# Minibinder variants against a bacterial iron-molybdenum cofactor biosynthesis domain

The target was a bacterial dinitrogenase iron-molybdenum cofactor biosynthesis domain-containing protein, and the sequence used may represent a single domain of it. The binder was a helical minibinder of 67 residues.

Target sequence: MKIAITSQNFRTITGHAGKTRRFLVYADDGQGNAIEVDRLDLSREMAMHEFRGDEHPLQAMDVLITGGCGQGFVRRMAAWGIQVLPTSETAPQAAAQAVLEGRPLPPPEPHQH

Starting binder sequence: SEEEEVERLYREYRAMGWNDEKLIAFLEYVIEFYSEMVAEGIPLSRREREDFQAYIRLRRKLKRRQQ

In silico complex, binder last:
């Protein structure tokens, strides 16, 4: 399982998933611990709002955690088999760990995009 | 305080192994991201506004050290 996290600052979980081009990537270390295994720092045309191509680095992900996104973004991720999990959690490792363990995330802030 | 927050951000990025030049380049990028959202009329949350100001202050502090 690969978990992408929208993180414009590479420190915290951020919102605006359709505009961001920066992601942290987490995976199981083989012992049930979520570790950061990659970072995506993509070009402007790779923000989902701008993307028009056939291949996108996010296509390799199973889950995407974000501070907020629109319904259009969720539908586009679902078309690639990616489950979007909006949350008010700000700590990337804690959120990825919860997902690996099947624990729920705190809900996103109201009206967060 | 604002100065404490700027120093905390600096230490966090330094712990990622970033030197000042890499951090300045990164800050230009994240500041541009939020500046473009503001110019488009997209509202920022209170946390986002606070972070945006902290990034601007950190960039300014680092650029002054290079002079």
């Amino acid at each position: 399982m690969k978990i992408a996290i929208t993180s414009q600052n590479f420190r915290t979980i951020t919102g605006h998933a359709g505009k961001t081009r920066r992601f942290l990537v987490y995976a199981d270390d083989g012992q049930g611990n979520a570790i950061e295994v990659d970072r995506l720092d993509l070009s402007r045309e790779m923000a989902m709002h701008e993307f028009r191509g056939d291949e996108h680095p996010l296509q390799a992900m199973d889950v995407l955690i974000t501070g907020g996104c629109g319904q259009g973004f969720v539908r586009r991720m679902a078309a690639w088999g990616i489950q979007v999990l909006p949350t008010s959690e700000t700590a990337p490792q804690a959120a990825a760990q919860a997902v690996l363990e099947g624990r729920p995330l705190p809900p996103p802030e109201p009206h967060q995009h | 305080s604002e100065e404490e927050e700027v120093e905390r951000l600096y230490r966090e990025y330094r712990a990622m192994g970033w030197n000042d030049e890499k951090l300045i380049a990164f800050l230009e990028y994240v500041i541009e991201f939020y500046s473009e959202m503001v110019a488009e009329g997209i509202p920022l949350s209170r946390r986002e506004r606070e972070d945006f100001q902290a990034y601007i202050r950190l960039r300014r502090k680092l650029k002054r050290r290079q002079q």

The site lay mostly on target loops, taking in Q8, N9, F10 and R11 in one stretch and H16, K19, T20 and R21 further along. The target's R22, on a strand, and R44, in a helix, added to its positive charge. In the starting binder, helix 1 lay beside target R11, helix 2 ran across the site, and helix 3 reached target N9 and H16.

Each candidate was made from the best design so far and compared with it. All structures and effects described here were computed, and none was confirmed by experiment. Every change refers to a binder position.

## Helices 1 and 2 against the target loops

The first candidate, L9R in helix 1, was predicted to diminish binding. Leucine had rested against target R11, whereas the arginine variant could not be placed on the target with confidence. Repulsion between neighbouring arginines was a plausible cause.

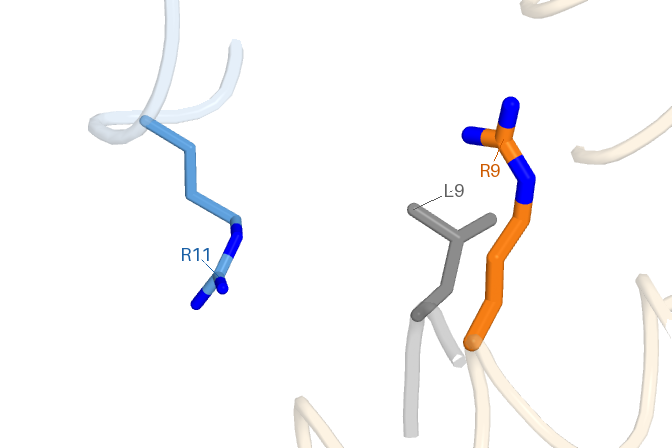
L9R beside target R11, with the old side chain in gray, the new one in orange and target residues in blue. The close-ups each come from a single predicted structure, whose polar contacts are dashed; some don't hold up in repeat predictions, and the text doesn't count them.

With V30W in helix 2, predicted binding was weaker. Valine had only grazed target Q8 and R22, and tryptophan left the binder's placement uncertain. The indole ring may have needed more room than the gap offered.

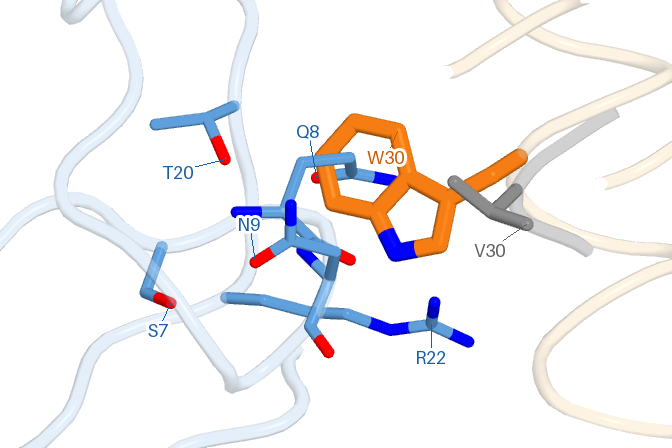
V30W overlaid on the earlier design's pose, with target S7, Q8, N9, T20 and R22.

M37L, further along helix 2, was expected to enhance affinity greatly. Leucine sat against target H16 and K19 just as methionine had, so the contacts alone did not explain the gain. Its branched, less flexible side chain may have fitted that surface at a smaller cost in lost motion. This candidate became the best design so far, and M37L was carried forward.

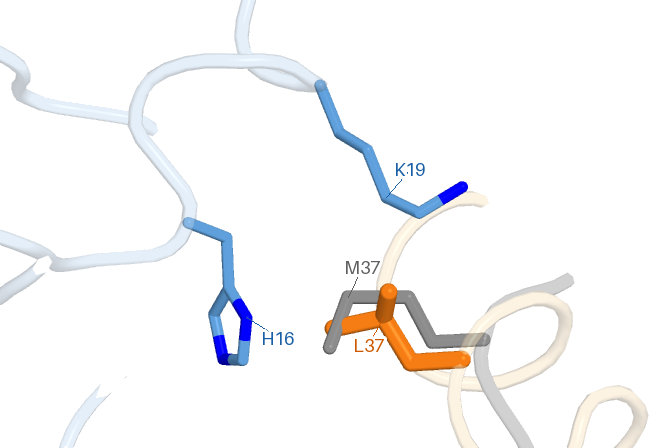
M37L with target H16 and K19.

## Helices 3 and 1 at the flanks of the site

E48D in helix 3 was predicted to be very damaging. Both glutamate and aspartate formed a hydrogen bond to target H16, so no lost contact accounted for the result. Aspartate is shorter by one methylene group and may have reached the histidine only with poorer geometry.

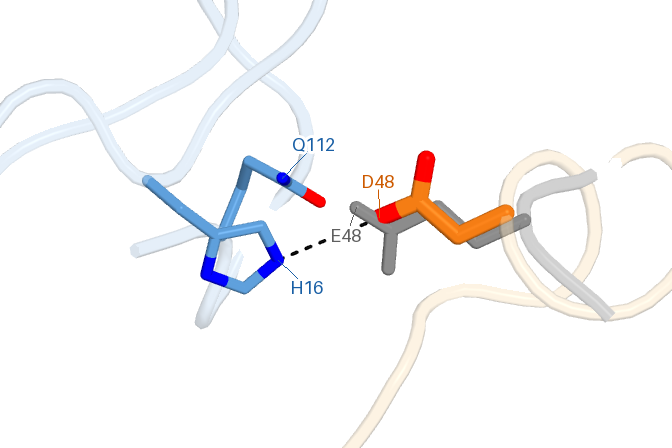
E48D with target H16 and Q112.

Y13W in helix 1 was expected to reduce affinity sharply. Tyrosine had made a hydrogen bond to the backbone of target N9 and leaned on target R11, while tryptophan only brushed those residues. The salt bridges from binder E32 and E36 to target R44 also disappeared, suggesting that the larger ring disturbed the seating of helix 2 as well.

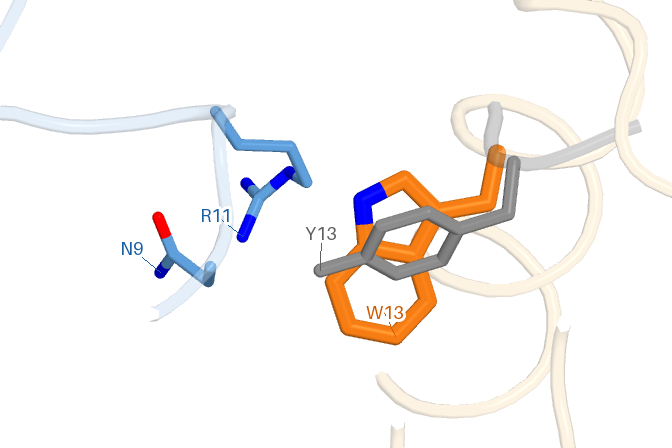
Y13W with target N9 and R11.

For M16S, also in helix 1, predicted binding was much weaker. Methionine had made only glancing contact with target F10, R11 and R39, and serine kept no consistent contact. Elsewhere, binder Y29 lost its hydrogen bond to target R21, and binder F33 came away from target T20. The methionine may have helped position the binder despite contributing little surface itself.

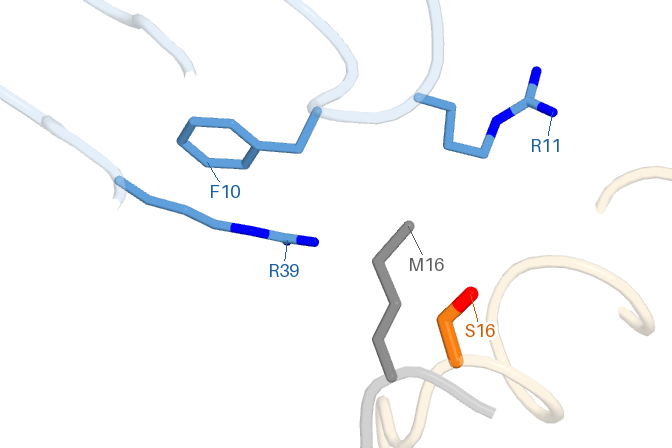
M16S with target F10, R11 and R39.

## Aromatic positions in helices 1 and 2

Y13D was predicted to diminish binding severely. Where tyrosine had engaged the target's N9 backbone and R11, aspartate gave no reliable bound arrangement. An acid might seem suited to a nearby arginine, but this one probably lacked both the reach and the broad surface of the phenol ring.

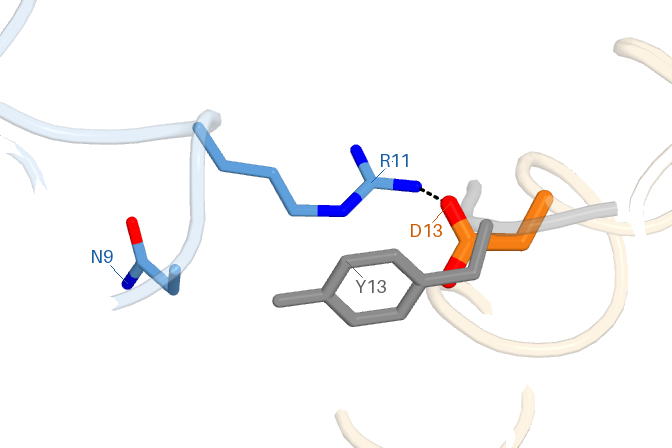
Y13D with target N9 and R11.

F33Q in helix 2 was expected to reduce affinity by a wide margin. Phenylalanine had nestled among target Q8, K19 and T20, and with glutamine the complex could not be modelled confidently. Although those target residues are polar, their carbon atoms offer a surface that probably suited a flat hydrophobic ring better than a flexible amide.

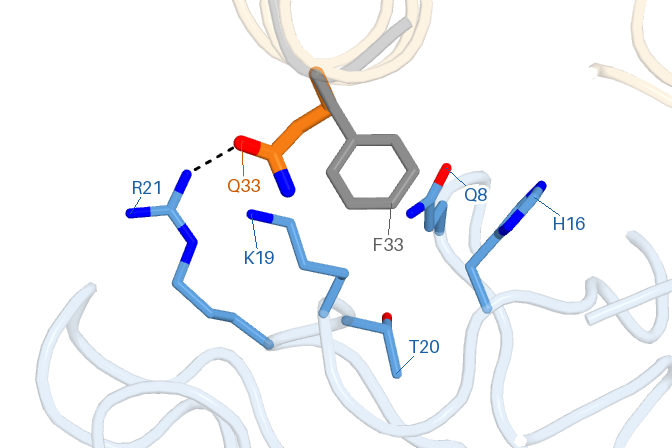
F33Q with target Q8, H16, K19, T20 and R21.

## Helix 1 around target R11

L9G was predicted to be damaging. Leucine's contact with target R11 dwindled to a light touch, and binder W18, in the loop after helix 1, no longer lay against target F10. Glycine removes the side chain and tends to loosen helices, and either effect could have unsettled this flank.

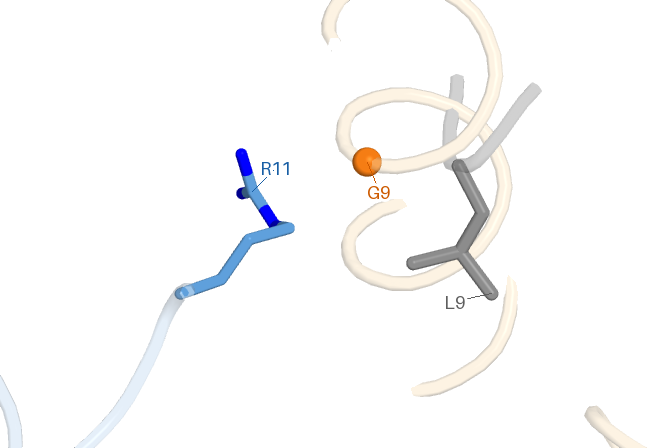
L9G with target R11.

With E12R, predicted binding was far weaker. Glutamate had formed a salt bridge with target R11, and after the charge reversal no dependable placement emerged. The likely reason was that an attraction had been replaced by a repulsion, in a spot where binder R8 already put positive charge near target R11.

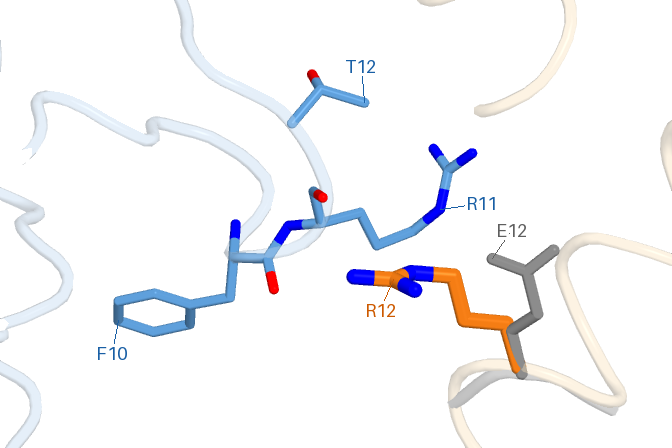
E12R overlaid on the earlier design's pose, with target F10, R11 and T12.

E12Y, at the same position, was expected to reduce affinity. Tyrosine gave up the salt bridge but lay along target R11 and formed a hydrogen bond to the backbone of target F10. Target R11 also gained a salt bridge with binder D51 and lost its contact with binder Y13. The new interactions apparently offered only partial compensation, which would fit a milder penalty than that of E12R.

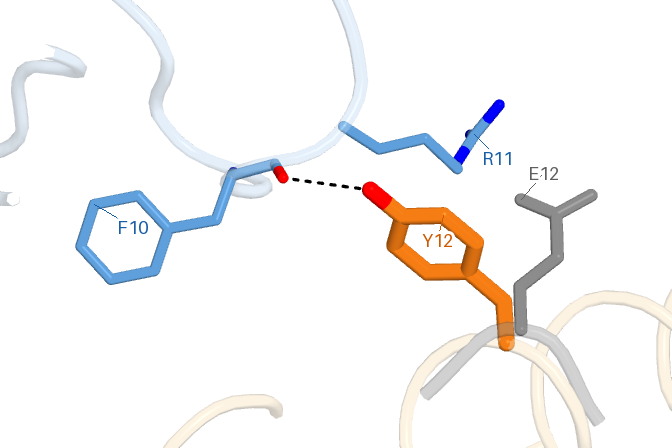
E12Y with target F10 and R11.

## The surface facing target Q8, N9 and F10

V30L in helix 2 was predicted to boost binding. Valine had scarcely reached target Q8 and R22, whereas leucine settled against target Q8 and N9. Taken with V30W, this suggested a gap that could use one more carbon but could not hold a bulky double ring. V30L joined M37L in the best design so far.

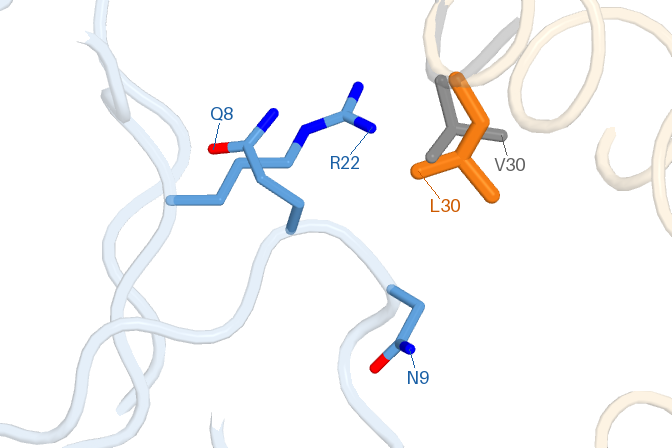
V30L with target Q8, N9 and R22.

Y13I was predicted to be highly damaging. Isoleucine made no lasting contact with the target, so the hydrogen bond to the target's N9 backbone and the packing against its R11 were both gone. Binder W18 also parted from target F10. Along with the tryptophan and aspartate variants, this pointed to a need for tyrosine's particular combination of ring and hydroxyl.

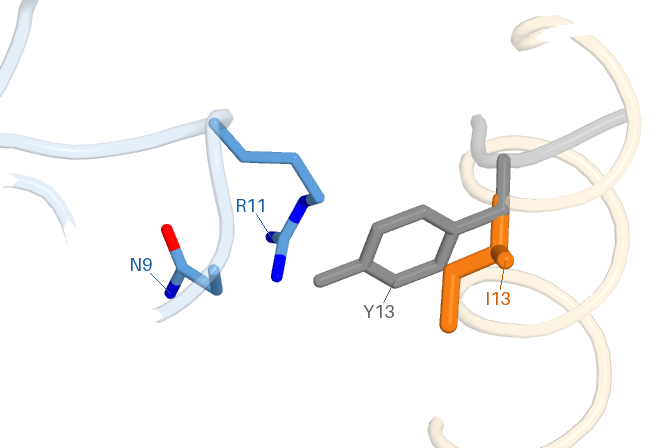
Y13I with target N9 and R11.

For F26D in helix 2, predicted binding was weaker. Phenylalanine had covered parts of target N9, F10 and R22, and aspartate replaced that packing with a salt bridge to target R22. Binder L9 also lost contact with target R11, and binder Y13 lost its hydrogen bond to the target's N9 backbone. A charge pair seemed a poor exchange for a ring that may also have kept helix 1 in place against the loop.

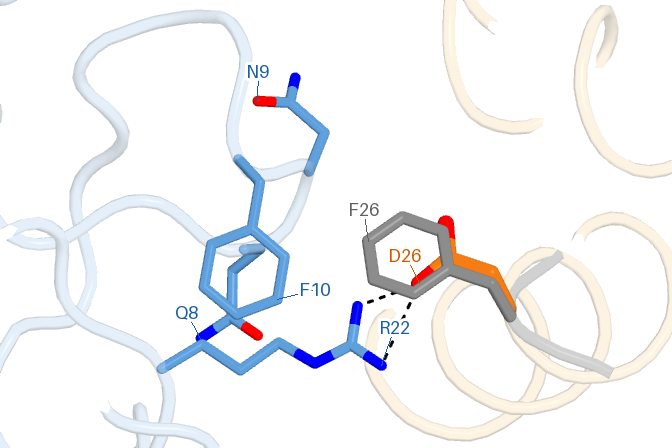
F26D with target Q8, N9, F10 and R22.

## The region around target H16

E48N was expected to reduce affinity substantially. Glutamate had formed a hydrogen bond to target H16, but the asparagine variant had no trustworthy position on the target. Asparagine is both shorter and uncharged. Since aspartate kept the charge and also fared badly, reach was the more plausible shared explanation.

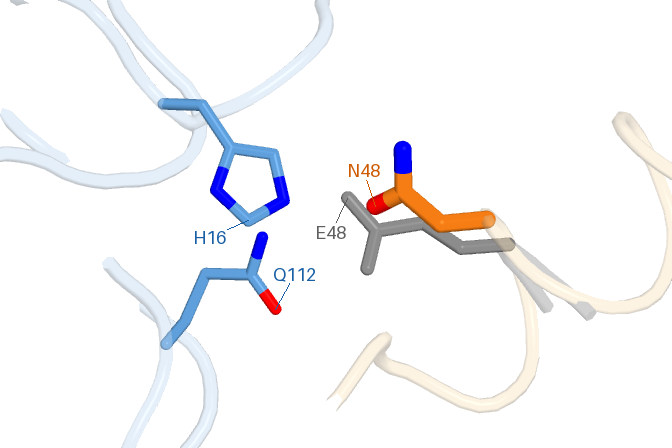
E48N overlaid on the earlier design's pose, with target H16 and Q112.

L37W was predicted to diminish binding greatly. Leucine had fitted against target H16 and K19, while tryptophan left the bound arrangement in doubt. Of the residues tried here, compact leucine did best, suggesting that shape mattered more than added hydrophobic bulk. Leucine was retained.

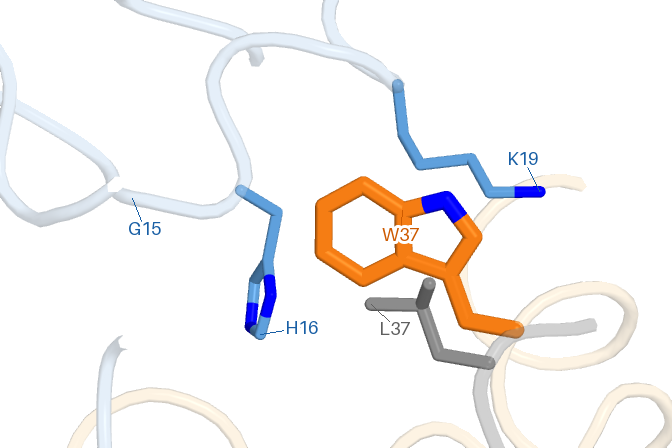
L37W with target G15, H16 and K19.

L44F, in the binder loop between helices 2 and 3, was predicted to be damaging. Neither side chain stayed in contact with the target, so the interface offered no direct explanation. The ring may have altered the loop or the binder's own packing.

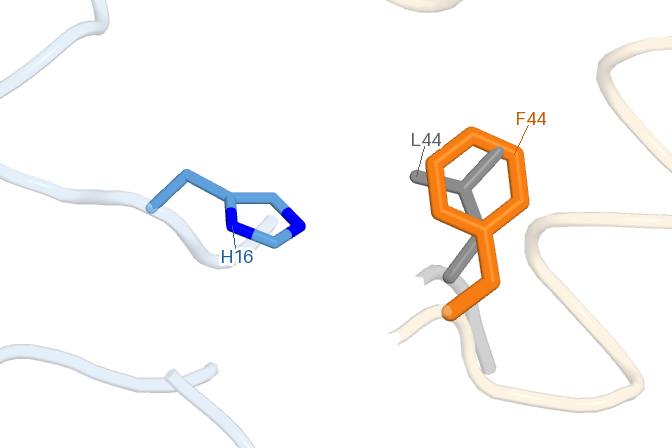
L44F with target H16.

## Helix 2 beside target R21 and R22

Y29E was predicted to be advantageous. Tyrosine had formed hydrogen bonds to target Q8 and R21 and rested on target R21 and R22. Glutamate exchanged these for a salt bridge with target R22, although it also came close to the like charge of target D41. In this arginine-rich patch, the attraction apparently outweighed both that repulsion and the lost ring contacts. The change was kept.

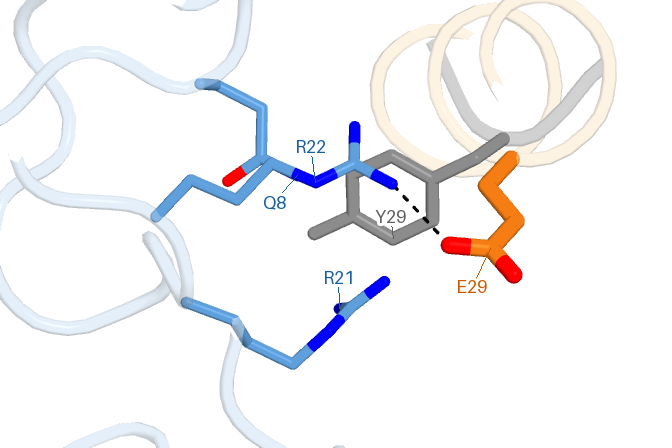
Y29E with target Q8, R21 and R22.

## The whole interface

The best design overall carried Y29E/V30L/M37L. Its predicted binding was much stronger than that of the starting design, and its interface was modelled with confidence.

Final binder sequence: SEEEEVERLYREYRAMGWNDEKLIAFLEELIEFYSELVAEGIPLSRREREDFQAYIRLRRKLKRRQQ

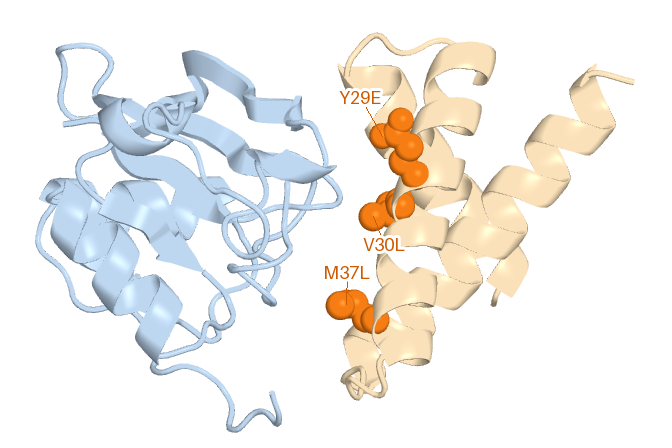
The whole final complex, with the target in pale blue, the binder in pale orange and the side chains of Y29E/V30L/M37L as orange spheres.

The predictions favored a hydrophobic strip on binder helix 2, with phenylalanine at 26 and 33 and leucine at 30 and 37, lying across the target's loops. On helix 1 they favored L9 against target R11 and, especially, Y13 reaching the backbone of target N9. Binder M16 and L44 were also preferred to their replacements, despite little or no direct contact.

Around this core, the predictions favored glutamates: binder E12 paired with target R11, E29 with target R22, and E48 with target H16. Binder E32 and E36 bridged to target R44, and E40 to target K19, although those positions were never varied.

The predictions disfavored arginine at binder positions 9 and 12, glycine at 9, tryptophan at 13, 30 and 37, and shorter side chains at 48. Nor did the site's positive charge make every acid useful, since aspartate fared worse than the rings at 13 and 26. Overall, they favored a binder with well-sized nonpolar side chains on the loop surfaces and glutamates that could reach the surrounding basic residues.